Changing a minibinder against arginine decarboxylase proenzyme

The target is arginine decarboxylase proenzyme from Thermoprotei.

Target sequence: MERREDVIVGKHVYGSLYGVPREKATDEEYLRGVVVRAAESAGATVHAVNSWTIPGEKGGVSVIVLVLESHLALHTWPEYDYATFDIYTCGEHTDPWKAFELLLSELKPRKYTVHYVDRSQEKTVLEAQPRR

Starting binder sequence: NEDEELSRRDRSRLIMRMSAHARQRAGQVSEPAAAEVMRLLKEHKDRVRRARTLTVREGRELLQALIDGLQRIYEADLEAQRQ

Predicted structure:
Amino acid sequence: MERREDVIVGKHVYGSLYGVPREKATDEEYLRGVVVRAAESAGATVHAVNSWTIPGEKGGVSVIVLVLESHLALHTWPEYDYATFDIYTCGEHTDPWKAFELLLSELKPRKYTVHYVDRSQEKTVLEAQPRR
Amino acid sequence: NEDEELSRRDRSRLIMRMSAHARQRAGQVSEPAAAEVMRLLKEHKDRVRRARTLTVREGRELLQALIDGLQRIYEADLEAQRQ
Repeated sequence: MERREDVIVGKHVYGSLYGVPREKATDEEYLRGVVVRAAESAGATVHAVNSWTIPGEKGGVSVIVLVLESHLALHTWPEYDYATFDIYTCGEHTDPWKAFELLLSELKPRKYTVHYVDRSQEKTVLEAQPRR
Repeated sequence: NEDEELSRRDRSRLIMRMSAHARQRAGQVSEPAAAEVMRLLKEHKDRVRRARTLTVREGRELLQALIDGLQRIYEADLEAQRQ
């Protein structure tokens, strides 16, 4: 009996943006386009796009792009000079760093944080608790 | 085994880790230093991609060399800011 060496690949890049210009951070139509182009630049296939704008001081724009087997998301809070992003791609051919680069080049934040987690299937995992 | 060769997938994972270190550092430095960070990243990624063979040990050494080089760029940038 031969085991396959294929595993589910998961590449998760996420973080925060500070100082995105207000004209960009408030423009839902523009931000939808940015996240879609970011997904495509990573080599992901876009399946669906949802977005909305919440008014007020704690409001902002949210964009969620569903790609085959994964997602990208962007949320802005213009009054807080703040935004968050998630880039999760699963195909071996995908490069989430290209999506990250496109986000930076388009949104032009003054500062950012970024993190990477390899979310590929593992053999050694923790057991879920609790017991009855 | 450190003498085992990295698969194509292992090389891709190494490049992803290299990219993470460099991009985190690029966010902590001035614009000129960030450009140096990205050049250093490209050099190390190219080494990983072009190597005919690459062992686990060699991959680890390349990653560490990148991390050390990024630290030197950071320290030089801090010193330049003080002038």

All structures here are modelled, and each verdict on binding is a prediction drawn from scoring the modelled interface, not a measurement.

The first step made the changes Asp10Glu/Arg23Val in the binder's first helix. Asp10 had no steady partner, while Arg23 lay against target Trp97, Phe100 and Glu101, formed a salt bridge with Glu101 and hydrogen bonded through its backbone to Tyr112. The variant was superior by the score and became the parent, the design on which further changes were made. Glu10 found no partner either. Val23 gave up the salt bridge but kept the backbone bond and packed on target Trp97, Phe100 and Tyr112. This aromatic patch may suit a nonpolar side chain, although the paired changes cannot be separated.

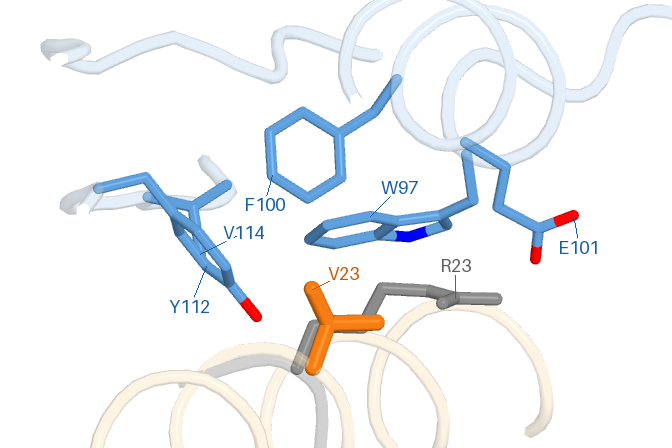
Arg23Val near target Trp97, Phe100, Glu101 and Tyr112, with the old side chain gray, the new one orange and target residues blue. Here and below, any dashes link polar atoms that lie close in one sampled model; the discussion ignores those that don't recur across predictions.

Next came Ala26Val/Gly27Val, further along that helix. Ala26 grazed target Tyr112, and the backbone of Gly27 hydrogen bonded to it. The pair was expected to be a much weaker binder than the parent. No reliable pose emerged, but branched side chains may have crowded a spot where the helix ran close to the target.

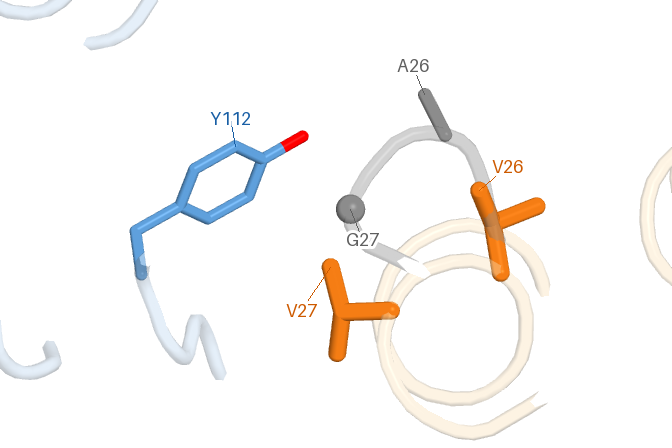
Ala26Val/Gly27Val beside target Tyr112.

Gln24Tyr replaced a first-helix residue that, in this parent, only brushed target Val114. By the score it was far inferior. The model could not place the binder with confidence, so a poor fit for the large, rigid ring is only a guess.

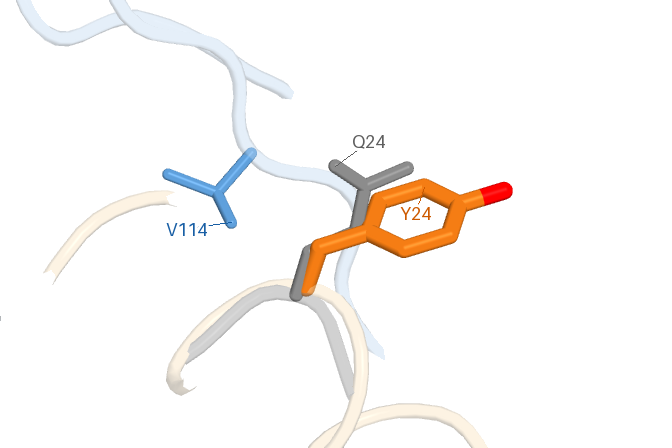
Gln24Tyr overlaid on the parent's pose, next to target Val114.

Glu4Gln/Ala26Glu combined a change in the binder's N-terminal loop, where Glu4 had no lasting contact, with one at the alanine skimming target Tyr112. Predicted binding was much weaker, and the pose was again uncertain. The added bulk and charge at position 26 were plausible causes, but the loop change was not excluded.

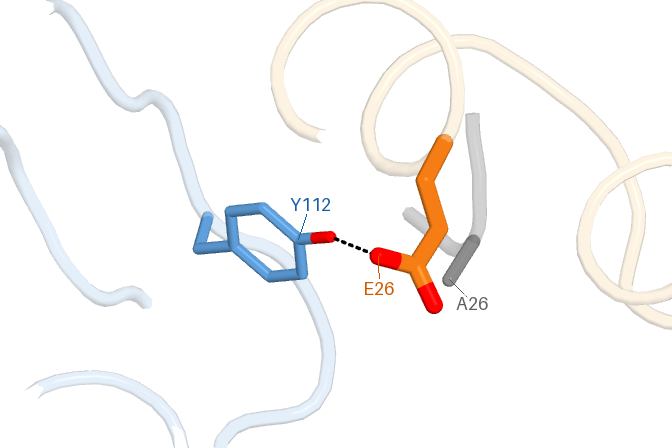
Ala26Glu beside target Tyr112.

The following step was Arg9His/Val23Tyr. Arg9, early in the first helix, hydrogen bonded to the backbone of target Arg4 and touched Val7, while Val23 sat on the aromatic patch. This design was expected to be a much stronger binder and took over as the parent. His9 hydrogen bonded to target Glu92. Tyr23 packed on target Trp97, Phe100 and Glu101, hydrogen bonded to Glu101 and kept the backbone bond to Tyr112. Binder Gln24 also regained a bond to the backbone of target Val114 that the first step had cost. Tyrosine offers both a ring for the aromatics and a hydroxyl for the carboxylate, which may explain the gain, though His9 could share the credit.

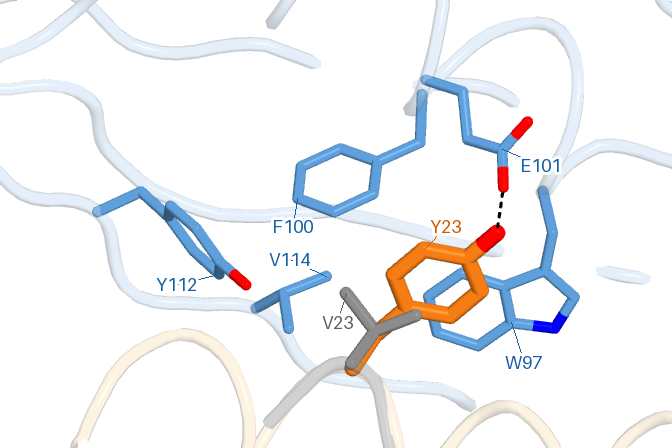
Val23Tyr among target Trp97, Phe100, Glu101 and Tyr112.

Ser7Leu altered a residue in the binder's N-terminal loop that made no regular contact with the target. The result was superior by the score, and it was carried forward as the parent. Leu7 packed along target Arg3, Arg4 and Glu5. Around it, binder Glu4 gained a salt bridge to target Arg3, and binder Glu5 and Arg8 gained backbone hydrogen bonds, while His9 let go of target Glu92. Charged side chains have nonpolar stems, and leucine probably rested on these and helped draw the two chains' N-terminal segments together.

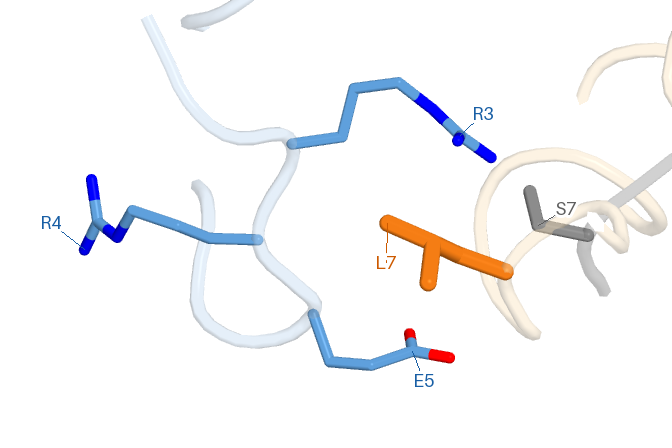
Ser7Leu with target Arg3, Arg4 and Glu5.

Ala26Asn changed only the alanine at the edge of target Tyr112. The variant was expected to bind much more weakly. Asn26 touched Tyr112 just as lightly, so the contacts did not explain the drop. Asparagine is less favorable in a helix than alanine, and the cost may have lain in the binder's own shape.

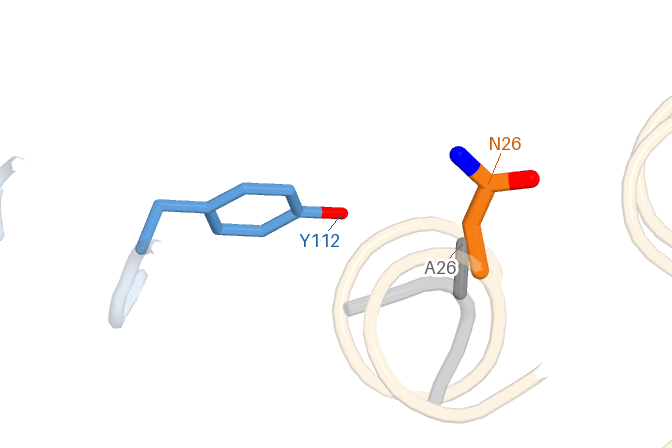
Ala26Asn beside target Tyr112.

Arg13Glu reversed a charge in the first helix. Arg13 formed a salt bridge with target Asp118, hydrogen bonded to Ser120 and the backbone of Glu122, and packed on Val9 and Thr124. The score was essentially unchanged, and the parent was kept. Glu13 sat near the like charge of target Asp118, but it hydrogen bonded to Tyr116 and packed on residues including Thr124 and Leu126. The binder's third helix also gained contacts with target Ala128 and Gln129. These additions may have offset the lost salt bridge.

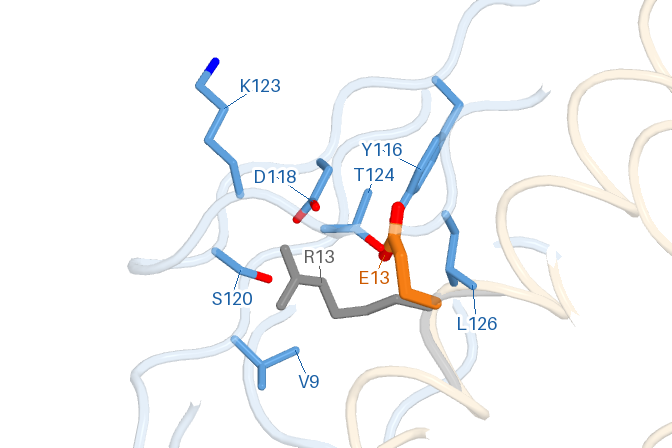
Arg13Glu near target Tyr116, Asp118, Ser120, Thr124 and Leu126.

In Leu7Val/Gln64Asn, the leucine lying along target Arg3, Arg4 and Glu5 was shortened, as was a third-helix glutamine with no steady contact. This variant was inferior by the score. Val7 reached only target Glu5, Asn64 found no partner, and the pose shifted, breaking backbone hydrogen bonds between the N-terminal segments. Valine was probably too short to do leucine's job.

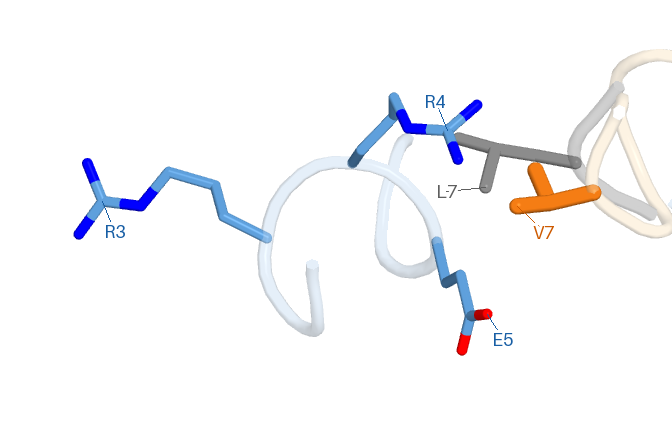
Leu7Val with target Arg3, Arg4 and Glu5.

Glu10Phe/Arg17Ile put hydrophobic side chains at charged positions in the first helix. In this parent, Glu10 formed a salt bridge with target Arg3, and Arg17 hydrogen bonded to the backbone of target Leu126. The prediction was for a much weaker binder, with no dependable pose. Neither new side chain could make those polar interactions, but which mattered more was unclear.

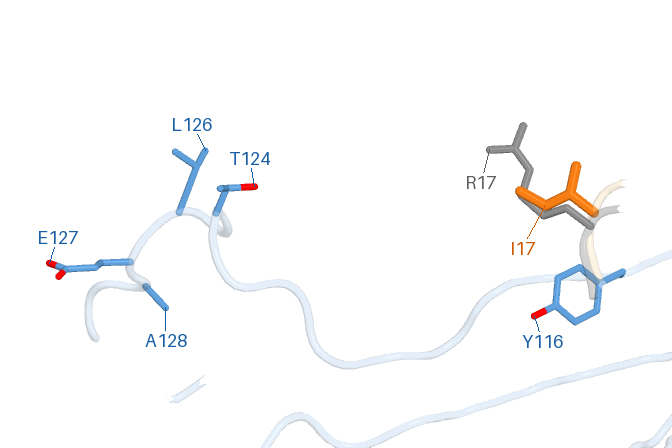
Arg17Ile near target Tyr116, Thr124, Leu126 and Glu127.

Glu10Tyr/Ser19Val replaced the same partner of target Arg3 along with a helix serine resting on target Trp97. It proved far inferior by the score, and the binder's placement was unresolved. Losing the charge at position 10 may have hurt, as may pressing a branched valine against the tryptophan.

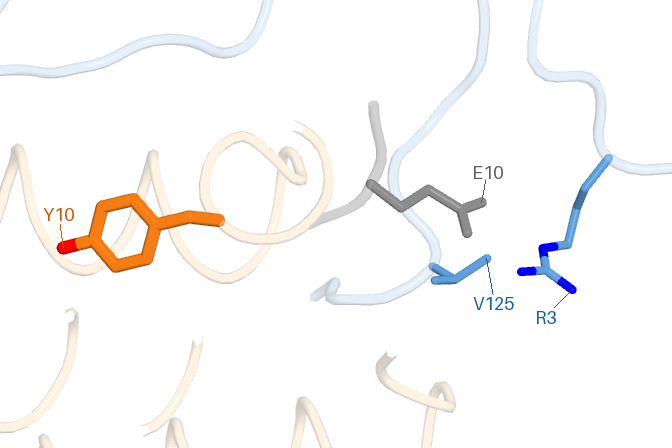
Glu10Tyr overlaid on the parent's pose, near target Arg3 and Val125.

Glu10Asp/Leu14Phe shortened the acid paired with target Arg3 and enlarged a helix leucine that packed on target Leu126. A weaker binder was expected. Neither new residue held a steady contact, and in the shifted pose binder Glu4, Glu5 and Leu7 all lost hold of target Arg3. Aspartate may have lacked the reach, or phenylalanine may have fitted poorly where leucine had been.

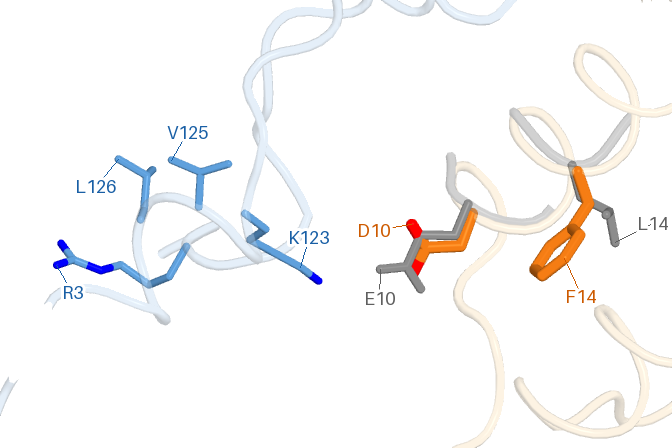
Glu10Asp/Leu14Phe near target Arg3, Lys123, Val125 and Leu126.

Met16Trp/Ser19Trp addressed the middle of the first helix. Met16 nestled among target Lys11, Pro96, Trp97 and Tyr116, and Ser19 leaned on Trp97. The score placed the variant far below the parent. Trp16 added contacts with target Val9 and Glu92 but lost Pro96, and Trp19 touched Trp97 and Glu101. Meanwhile the binder's N-terminal contacts moved from target Arg3 to Arg4. The bulky rings probably disturbed the seating of the helix, despite touching more residues.

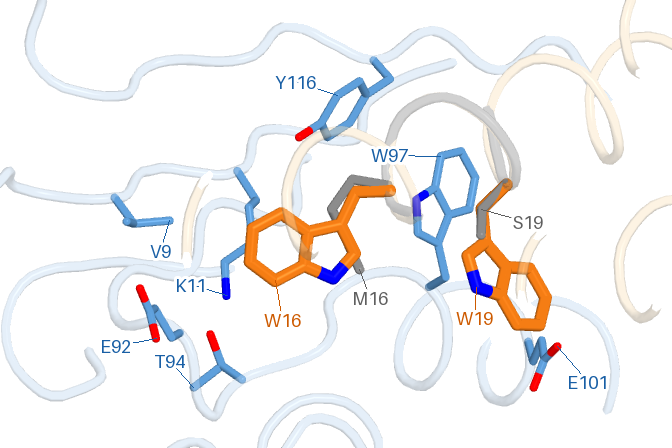
Met16Trp/Ser19Trp near target Val9, Lys11, Glu92, Trp97, Glu101 and Tyr116.

With Glu5Phe/Ala26Asp, the changes fell on a binder loop residue whose backbone bonded to target Arg3 and on the alanine bordering target Tyr112. Binding was predicted to be much weaker. Phe5 scarcely met target Arg4, Asp26 scarcely met Tyr112, and the pose moved, pulling binder Glu4 and Leu7 off target Arg3. Either change could have been responsible, though the result matched the earlier replacements of Ala26.

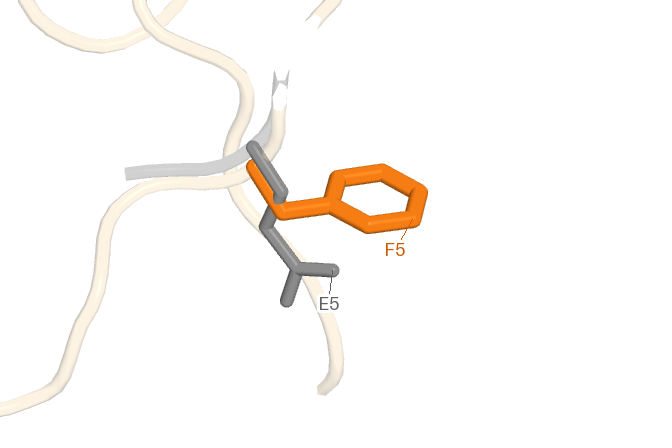
Glu5Phe, with no target residue near enough to be drawn.

His9Arg/Arg17Gln restored the starting residue at position 9 and removed the arginine bonded to the backbone of target Leu126. His9 had been hydrogen bonding to target Arg4 and Glu5 and packing on Glu5, Val7 and Val9. The variant came out inferior by the score. Arg9 kept the bond to target Arg4 but lost the one to Glu5 and the packing on Val9, and Gln17 had no steady partner. Lost contacts at either position could account for the decline.

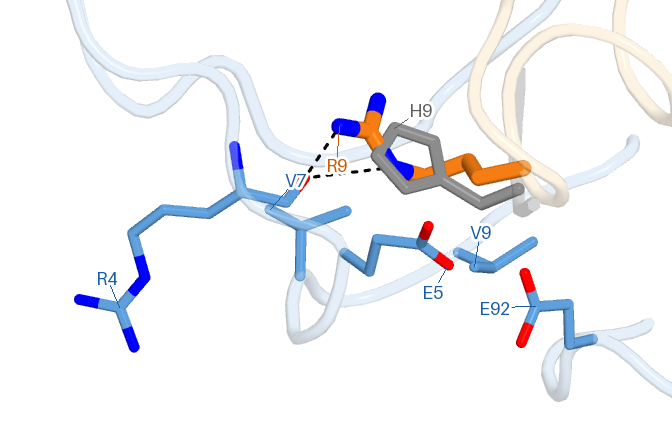
His9Arg among target Arg4, Glu5, Val7, Val9 and Glu92.

Ala20Val enlarged a small helix residue packed against target Trp97 and Tyr116. It was expected to be a weaker binder. Val20 kept those neighbors and added target His115, but the pose shifted and the binder's loop lost its contacts with target Arg3. The extra methyl groups probably nudged the helix, at a cost felt well away from the change.

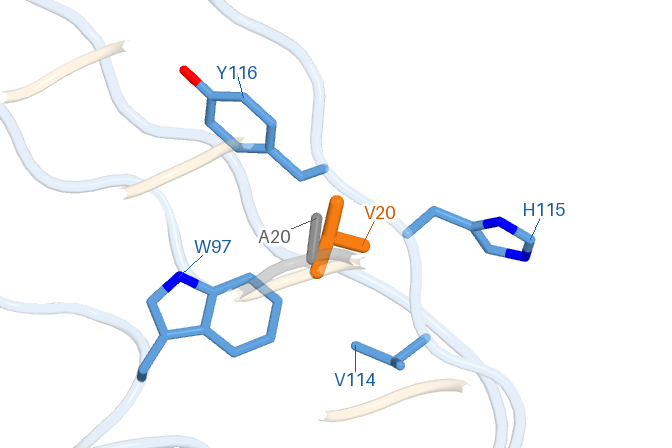
Ala20Val near target Trp97, Val114, His115 and Tyr116.

Ser12Lys/Arg17Trp changed a helix serine that lightly touched target Lys11 and Glu92, together with the arginine bonded to target Leu126. The score rated it about level with the parent, which stayed in place. Lys12 formed a salt bridge with target Glu92, and Trp17 traded the hydrogen bond for packing on target Tyr116 and Asp118. The new contacts may simply have balanced what was lost.

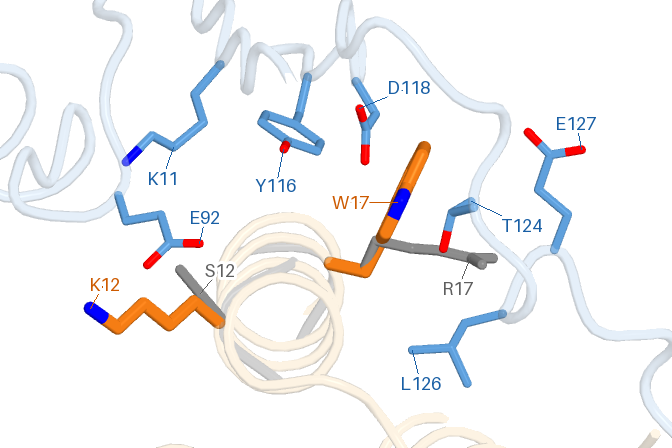
Ser12Lys/Arg17Trp near target Lys11, Glu92, Tyr116, Asp118 and Leu126.

Arg8Pro/Gln24Ile acted at opposite ends of the first helix's binding face. Arg8 made a salt bridge with target Glu92 and a backbone bond to target Glu5, while Gln24 packed on target Val114 and bonded to its backbone. Predicted binding was about the same, and the changes were not kept. Pro8 only grazed Glu92, and Ile24 retained just the packing on Val114. Those polar interactions may have contributed little, or proline's fit at the start of a helix may have compensated.

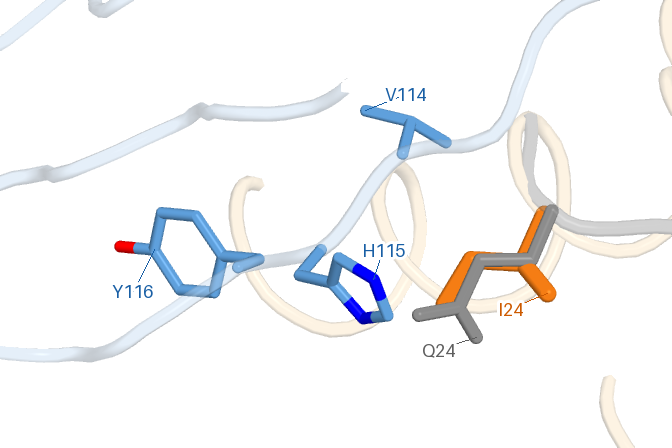
Gln24Ile near target Val114, His115 and Tyr116.

Ala20Ser added a hydroxyl to the alanine against target Trp97 and Tyr116. It was comparable to the parent by the score and was not adopted. Ser20 packed on the same residues. Set beside the valine result, this suggested that small size mattered more here than polarity.

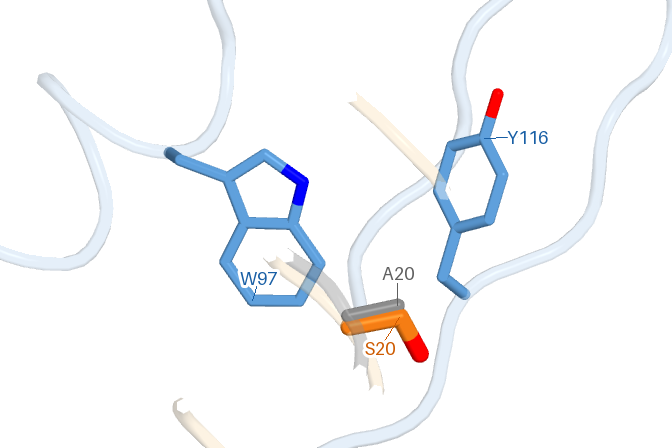
Ala20Ser against target Trp97 and Tyr116.

The best design overall was the parent established by Ser7Leu. It differed from the start by Ser7Leu/Arg9His/Asp10Glu/Arg23Tyr, had a confidently modelled interface and was expected to be a much stronger binder.

Final binder sequence: NEDEELLRHERSRLIMRMSAHAYQRAGQVSEPAAAEVMRLLKEHKDRVRRARTLTVREGRELLQALIDGLQRIYEADLEAQRQ

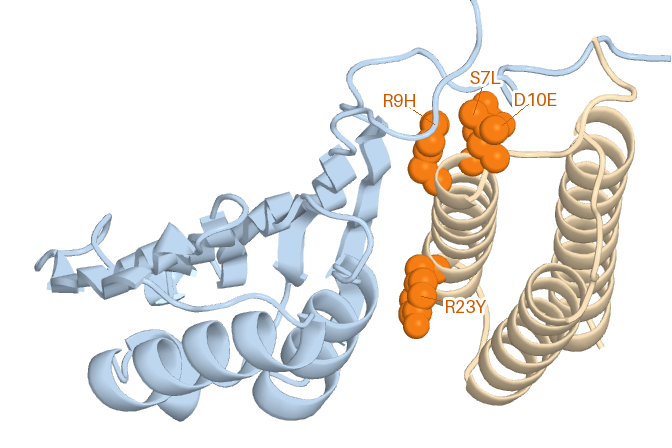
The whole final complex, with the target pale blue, the binder pale orange and the side chains that differ from the start as orange spheres.

For this target, the predictions favored a helix lying closely across target Trp97 and Tyr116, held at both ends. At one end they favored tyrosine at binder position 23, meeting target Trp97, Phe100 and Glu101. At the other they favored leucine at position 7 along the target's N-terminal loop, the one gain traced to a single change. The best design supported it with histidine at 9 and a glutamate at 10 long enough to reach target Arg3, though neither was tested alone. In between, the predictions favored retaining Leu14, the flexible Met16 and small residues at 19 and 20. Positions 8, 12, 13, 17 and 24 accepted some substitutions without a net gain.

The predictions argued against replacing binder Ala26 beside target Tyr112, and against tyrosine at 24 or valine at 20. Variants with valine in place of Gly27, aromatic rings at 10, or tryptophans at 16 and 19 also fared poorly, although those changes came in pairs. Overall, the models favored side chains that added contact while leaving the helix seated and the N-terminal contacts with target Arg3 intact.